Stepwise replacements in a minibinder against methylglutaconyl-CoA hydratase

Target, methylglutaconyl-CoA hydratase from Gammaproteobacteria: MTQFDFIQKDTENSVCTLTLNRPDKHNAFNEQVIFELKCALQQADKEENNRVIIIKAEGSNFCAGADLNWMKRMAEFTREENEADALAFADLLQLLSRLSKPTIALIQGRVMGGGVGLVACCDIAIAVKDAQFCFSEVKLGLVPATIAPYIIRSIGYSSARRYFLTAEVFNAVAAEKIGLIHQVINEKTELLSTGHHFAELIIKNGPHALSIAKQLLNDLCPITENIVSQTADLLANIRTSPEAREGIQKFLKGKI

Starting binder: MKSFYEYNARFIRKRAKKKGVDQKEVEKALEEAKEEYERTGDKLELMGKLTDIYEYVISYEGK

Folding the sequences together gives this model.
């Protein structure tokens, strides 16, 4: 069984499980995690015997946002490097949201920034009640640009405006109330069995009909190629601003 | 970073070098994927081809 460096992929009983496997770094994103997750999703989508994709995380946290070393590299990026890097993450979100096969996110612990975007791009999301969600970007002088179209689709403009601007932490109950996730569970030990229950419901249905239903939803609530590139470009531009540069440096020094 | 292709292909090249895979073989496969992408502009198709190459590279045992 082939295993990526940071993603564990396992297919059993028509379910492909992708596990974020950097628990010592709280499953924070870096460039290689983004690339490997795109590869894993492509494999899962093309596998004939795979009907449903589960995305879960090893360790105490689902995804703590951007990797510290990645942020250090961003501070040294040229404009062209910033554009390519921002587009790479935007492409991951687009790929995930447009997969023909249904996706289920299983969430424990902290979910920060880009990690919340990943959750919003899954078809179904299940979280432990004490999971913590946050759009922390504005604390650093950044904005949640690449995830914004998907977040707005999930929680609406009104909720997105509040949480983007306050950067407040909210729990799974609040996340369910605004439509970011679909089910709250009490115990972490129930995550996998609950995820498999949804997978069983999906597998009973026609695979072509499921793919068409997902495409129909994306067509009626489109996130166009232009929107994807515009939000990536905004992020790349903001990363070079004086405010963002100062905020990133304060964060790297532990002052925020 | 130049393009969508170059940004993603770098991970394959880096891993191929570390694993000791035949560099000519890897570069031939990458060039074929690049040429098709330049012709079609199809990001999903490109990612599929890059995924196949990466899977070969990470599974390589050096025999």
């Amino acid at each position: 069984m082939t295993q990526f460096d940071f993603i564990q992929k396992d297919t059993e009983n028509s379910v492909c499980t992708l596990t974020l496997n950097r628990p010592d770094k709280h499953n924070a994103f870096n460039e290689q995690v983004i690339f490997e997750l795109k590869c894993a999703l492509q494999q899962a989508d093309k596998e004939e015997n795979n009907r449903v994709i589960i995305i879960k995380a090893e360790g105490s946290n689902f995804c703590a946002g951007a990797d510290l070393n990645w942020m250090k590299r961003m501070a040294e990026f040229t404009r062209e490097e910033n554009e390519a890097d921002a587009l790479a993450f935007a492409d991951l979100l687009q790929l995930l949201s447009r997969l023909s096969k249904p996706t289920i996110a299983l969430i424990q612990g902290r979910v920060m920034g880009g990690g919340v975007g990943l959750v919003a791009c899954c078809d179904i999301a299940i979280a432990v009640k004490d999971a913590q969600f946050c759009f922390s970007e504005v604390k650093l002088g950044l904005v949640p640009a690449t995830i914004a179209p998907y977040i707005i689709r999930s929680i609406g403009y009104s909720s997105a405006r509040r949480y983007f601007l306050t950067a407040e932490v909210f729990n799974a109950v609040a996340a369910e109330k605004i439509g970011l996730i679909h089910q709250v569970i009490n115990e972490k030990t129930e995550l996998l069995s609950t995820g498999h229950h949804f997978a069983e419901l999906i597998i009973k249905n026609g695979p072509h009909a499921l793919s068409i239903a997902k495409q129909l939803l994306n067509d009626l609530c489109p996130i166009t190629e232009n929107i994807v590139s515009q939000t990536a470009d905004l992020l790349a531009n903001i990363r070079t601003s004086p405010e963002a540069r100062e905020g990133i440096q304060k964060f790297l020094k532990g002052k925020i | 970073m130049k393009s969508f292709y170059e940004y993603n292909a770098r991970f394959i090249r880096k891993r191929a070098k570390k694993k000791g895979v035949d560099q000519k073989e890897v570069e031939k496969a990458l060039e074929e994927a690049k040429e098709e992408y330049e012709r079609t502009g199809d990001k999903l198709e490109l990612m599929g081809k890059l995924t196949d190459i990466y899977e070969y590279v990470i599974s390589y045992e050096g025999k």

Nothing here is measured in a lab: every structure and every effect is a computed prediction.

Step 1 takes the starting binder as the template. The predicted verdict on Y7→K, M47→W and I58→V is greatly reduced binding. In the template, Y7 hydrogen-bonds to target D85, M47 lies against target F35, K38 and Q42, and I58 rests on target F4. The variant cannot be placed reliably, so its contacts offer no explanation.

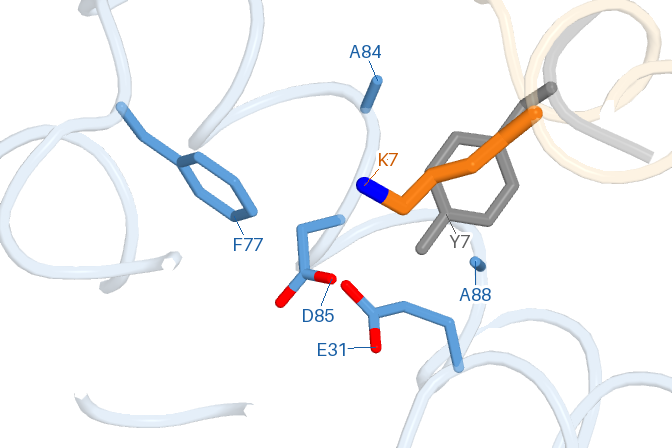
Y7→K near target A84, D85 and A88, with the old side chain gray, the new one orange and target residues blue. Each close-up shows one of several predicted models, with close polar atoms joined by dashes; the text follows the consensus of the predictions, so the two can differ.

Step 2. Variant N8→Q, M47→Q and I58→R, modelled against the target, shows a loss in affinity. Q8 keeps the hydrogen bond to target K38, while Q47 gives up methionine's contact with target F35. R58 adds a bond to the backbone of target Q3. Thinner nonpolar cover on F35 may outweigh that gain.

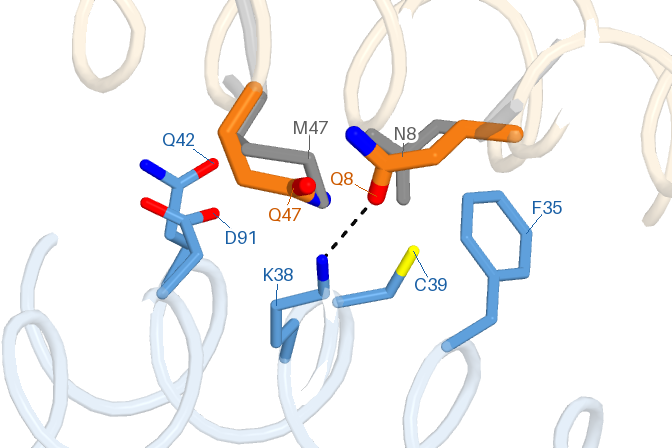
M47→Q and N8→Q near target F35, K38 and Q42.

Step 3. N8→E, M47→V and E55→L vs. the template: predicted weaker. E8 forms a salt bridge with target K38 but sits close to the negative target D91. V47 reaches only target Q42, and L55 trades a hydrogen bond to target Q43 for packing. Charge repulsion and the shorter side chain at 47 are both plausible costs.

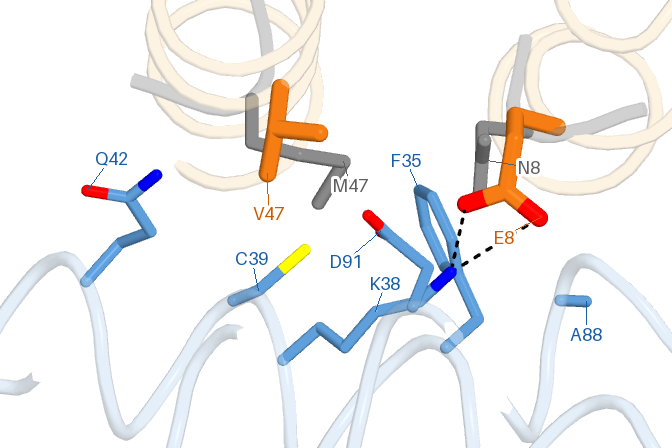
N8→E and M47→V near target F35, K38, Q42 and D91.

Step 4. Were the binder to take on N8→Q, M47→Q and L50→F, the expected result would be a large improvement in binding. L50 has no lasting target contact, whereas F50 meets target F35. Q8 and Q47 behave as in step 2, so the new ring may supply the cover that Q47 gives up. Unlike step 2, however, this variant also retains I58. All three replacements enter the template.

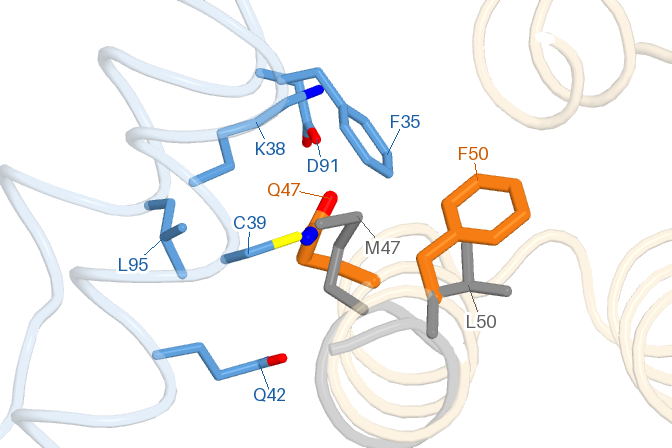
M47→Q and L50→F near target F35, K38 and Q42.

Step 5. The set M1→Q, F4→Y and F11→W weakens predicted binding to the target. Binder position 1 makes no steady contact either way. Y4 and W11 keep their predecessors' partners, and Y4 adds a hydrogen bond to target D91. Binder R15 loses its bond to the backbone of target Q3, but the contacts do not clearly explain the decline.

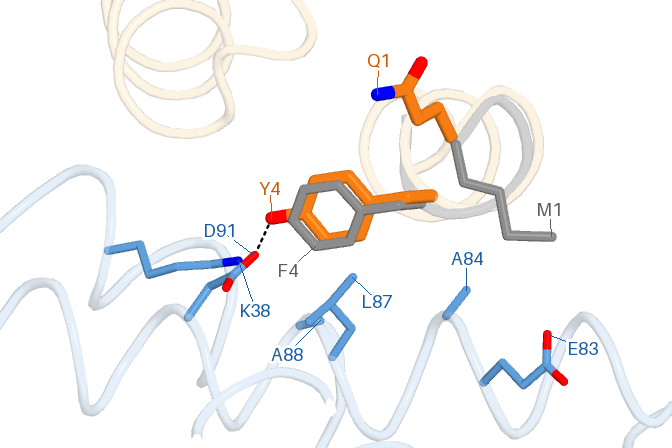
Binder F4→Y and M1→Q, with target L87, A88 and D91.

Step 6. The computed verdict on Y7→K, K43→R and L44→Y is improved binding. R43 keeps lysine's salt bridge to target E225 and adds one to target D91, perhaps because its broad guanidinium group spans both acids well. K7 loses tyrosine's hydrogen bond to target D85, and Y44, like leucine, only grazes target Q42 and L95. No single contribution is isolated, and all three replacements join the template.

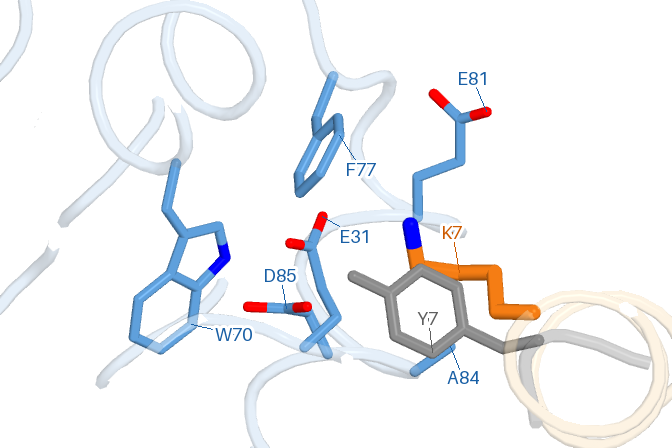
Y7→K near target E31, F77, A84 and D85.

Step 7. Variant R43→K, F50→A and I58→K, assessed against the target, shows a large loss in predicted affinity. K43 still bridges both target acids, but A50 is too short to reach target F35. K58 leaves target F4 and pairs with target D5. Uncovering two aromatic target residues probably costs more than the new polar contacts return.

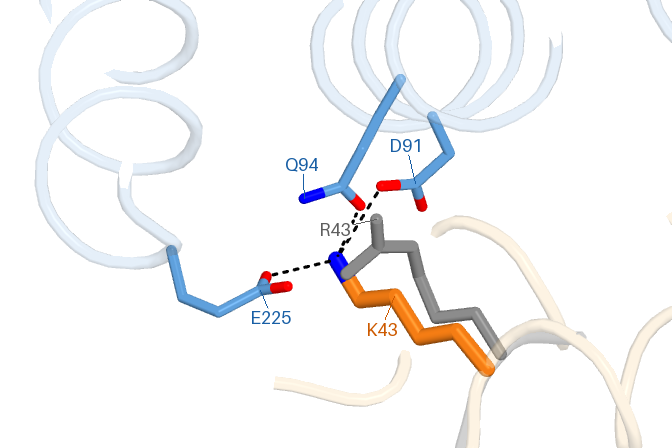
R43→K near target D91, Q94 and E225, with the old binder laid onto the new pose.

Step 8. S3→K, Q47→W and I58→K vs. the template: predicted much weaker. K3 loses serine's contact with target E80, and K58 again leaves target F4. W47 reaches target F35 and D91, yet binder Q8 loses its bond to target K38 and binder F4 slips off target A84 and A88. The bulky indole may be disturbing its neighbours.

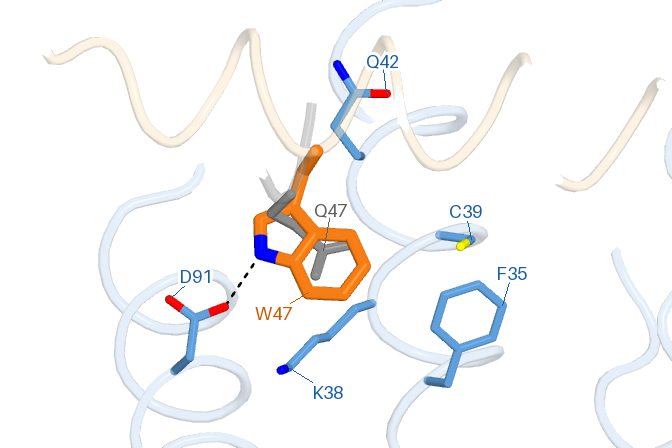
Q47→W near target F35, K38 and D91.

Step 9. Were the binder to take on R10→H, R43→P and I58→V, the modelled result would be a large loss of binding. Both arginines' salt bridges vanish, from R10 to target E31 and from R43 to target D91 and E225. V58 no longer reaches target F4. Proline may also strain the binder's third helix.

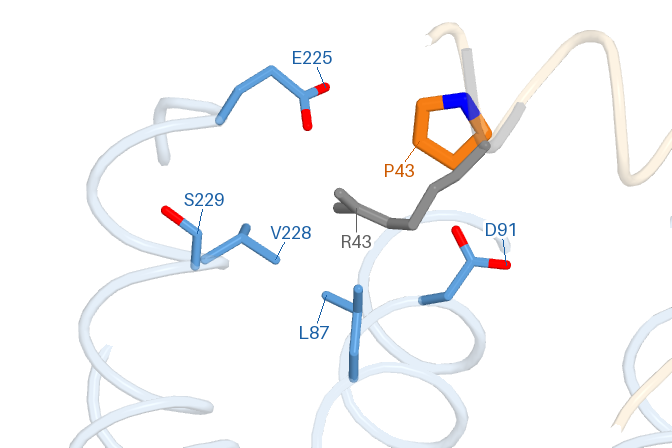
R43→P near target D91 and E225.

Step 10. The set F11→G, G48→A and Y54→L sharply weakens predicted binding. G11 loses the ring's contacts with target E31, Q32 and F35. L54 keeps target F4 but drops target F35, E36 and C39, while position 48 still just brushes target Q42. The binder shifts on the target, which suggests that the two rings help seat it.

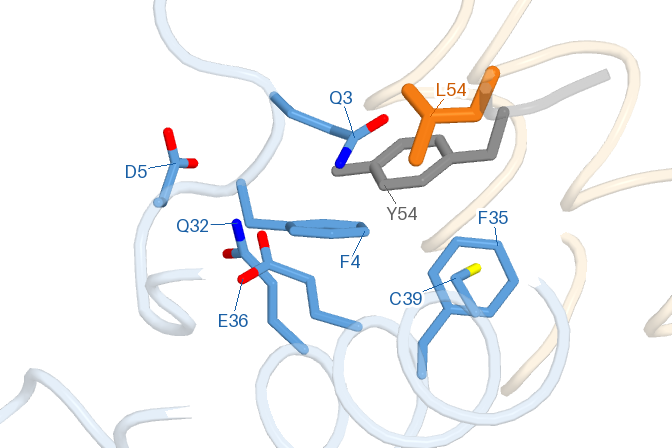
Y54→L near target F4, F35, E36 and C39.

Step 11. The predicted verdict on K7→Y, R43→K and I58→V is reduced binding. Y7 recovers its hydrogen bond to target D85, but K43 loses the salt bridge to target D91, and V58 loses touch with target F4. The restored tyrosine apparently cannot make up for these losses.

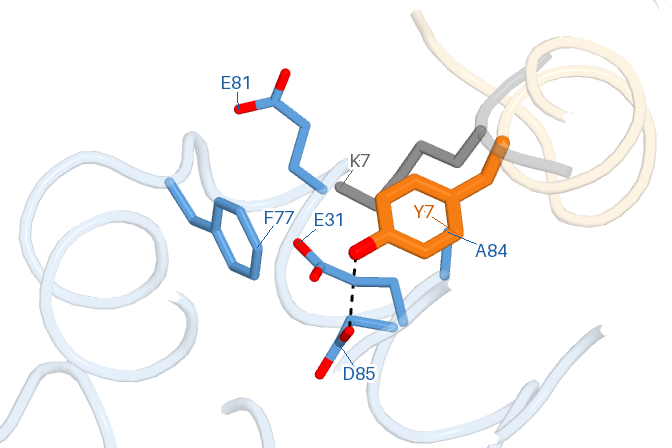
K7→Y near target E31, A84 and D85.

Step 12. Variant R43→L, Q47→W and I58→V, modelled against the target, shows a large loss in affinity. No dependable bound arrangement emerges, so the new contacts are unknown. Leucine cannot reproduce the salt bridges to target D91 and E225, and W47 with V58 also appears in step 1, but the cause remains open.

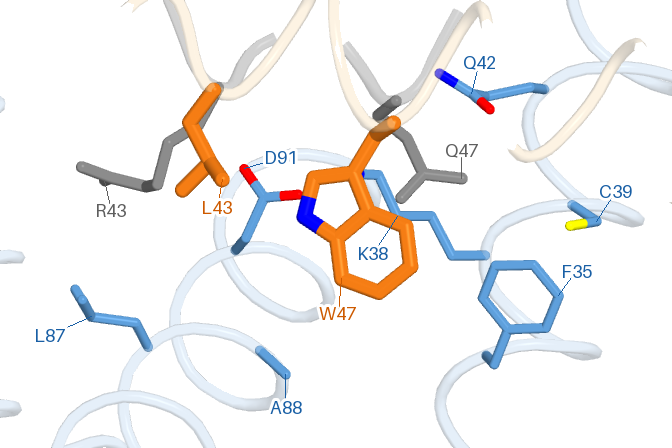
Q47→W and R43→L near target F35, K38 and D91.

Step 13. F50→Y, I58→R and S59→F vs. the template: predicted much weaker. Y50 still meets target F35, R58 stays on target F4 while adding hydrogen bonds, and F59 settles against target T2. The contacts say little about the drop, though placing a hydroxyl and a charge beside nonpolar rings could be costly.

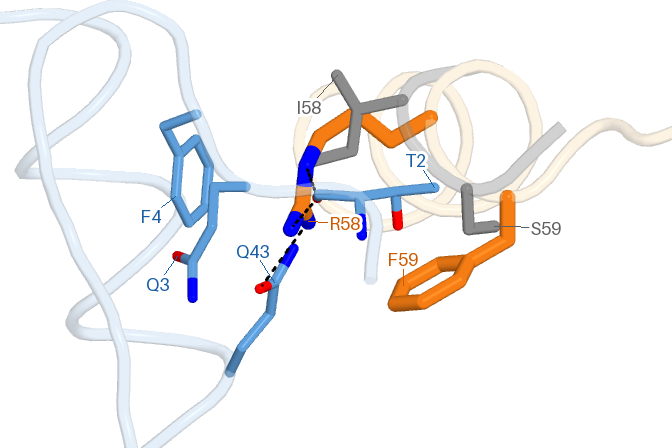
I58→R and S59→F near target T2, F4 and Q43.

Step 14. Were the binder to take on R10→K, G48→K and I58→K, the expected result would be a loss of binding. K10 does not keep arginine's salt bridge to target E31, and K48 gains only a backbone hydrogen bond with target Q42. K58 leaves target F4, and binder Y54 loses its bond to target E36. Any of these losses could contribute.

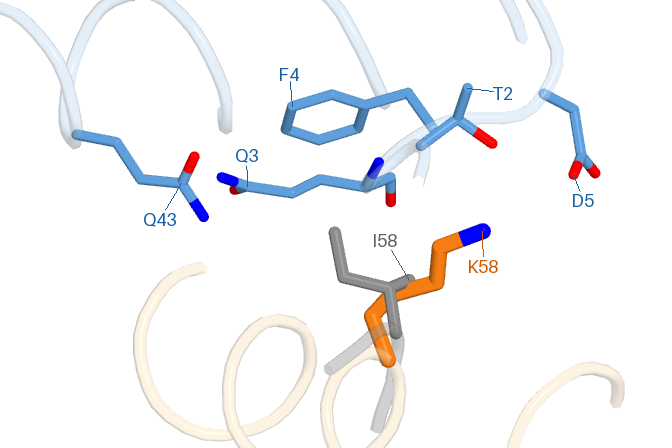
I58→K near target Q3, F4 and D5.

Step 15. The set R43→K, G48→K and T51→V greatly weakens computed binding. In the template, T51 sits against target C39 and hydrogen-bonds to target Q42. Valine has a similar shape but lacks the hydroxyl, which may matter. The variant's placement is too uncertain to tell.

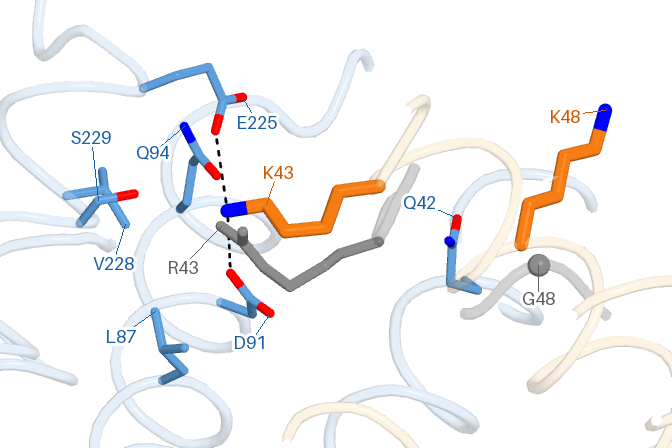
R43→K and G48→K near target Q42, D91 and E225.

The best design is the template from step 6, carrying Y7→K, N8→Q, K43→R, L44→Y, M47→Q and L50→F. It is predicted to bind far better than the start, with a confidently modelled interface.

Final binder: MKSFYEKQARFIRKRAKKKGVDQKEVEKALEEAKEEYERTGDRYELQGKFTDIYEYVISYEGK

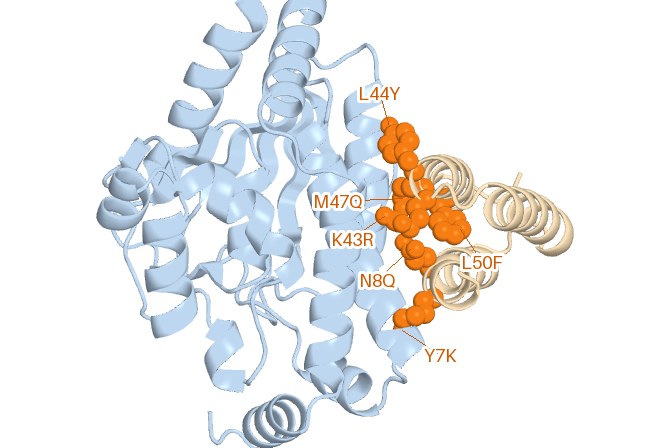
The whole final complex, with the target pale blue, the binder pale orange and side chains that differ from the start as orange spheres.

The predictions favor a binder that surrounds target F35 with nonpolar side chains from its first and third helices: rings at 11, 50 and 54, and isoleucine at 12. Binder Y54 and I58 cover target F4, while binder F4 rests on target A84, L87 and A88.

Around this core, they favor matched polar partners. Arginines at binder 10 and 15 pair with target E31 and D5, and arginine at 43 spans target D91 and E225. Neutral hydrogen-bonding side chains suit binder 8, 51 and 54, which face target K38, Q42 and E36 respectively.

Because the replacements come in groups, the cautions are inferences. Every variant that puts tryptophan at 47, replaces R43, or swaps I58 for valine or a positive residue is predicted to bind worse. The predictions also argue against shrinking the core rings or placing an acid near target D91. Extra polar contacts do not appear to repay lost packing on target F35 and F4.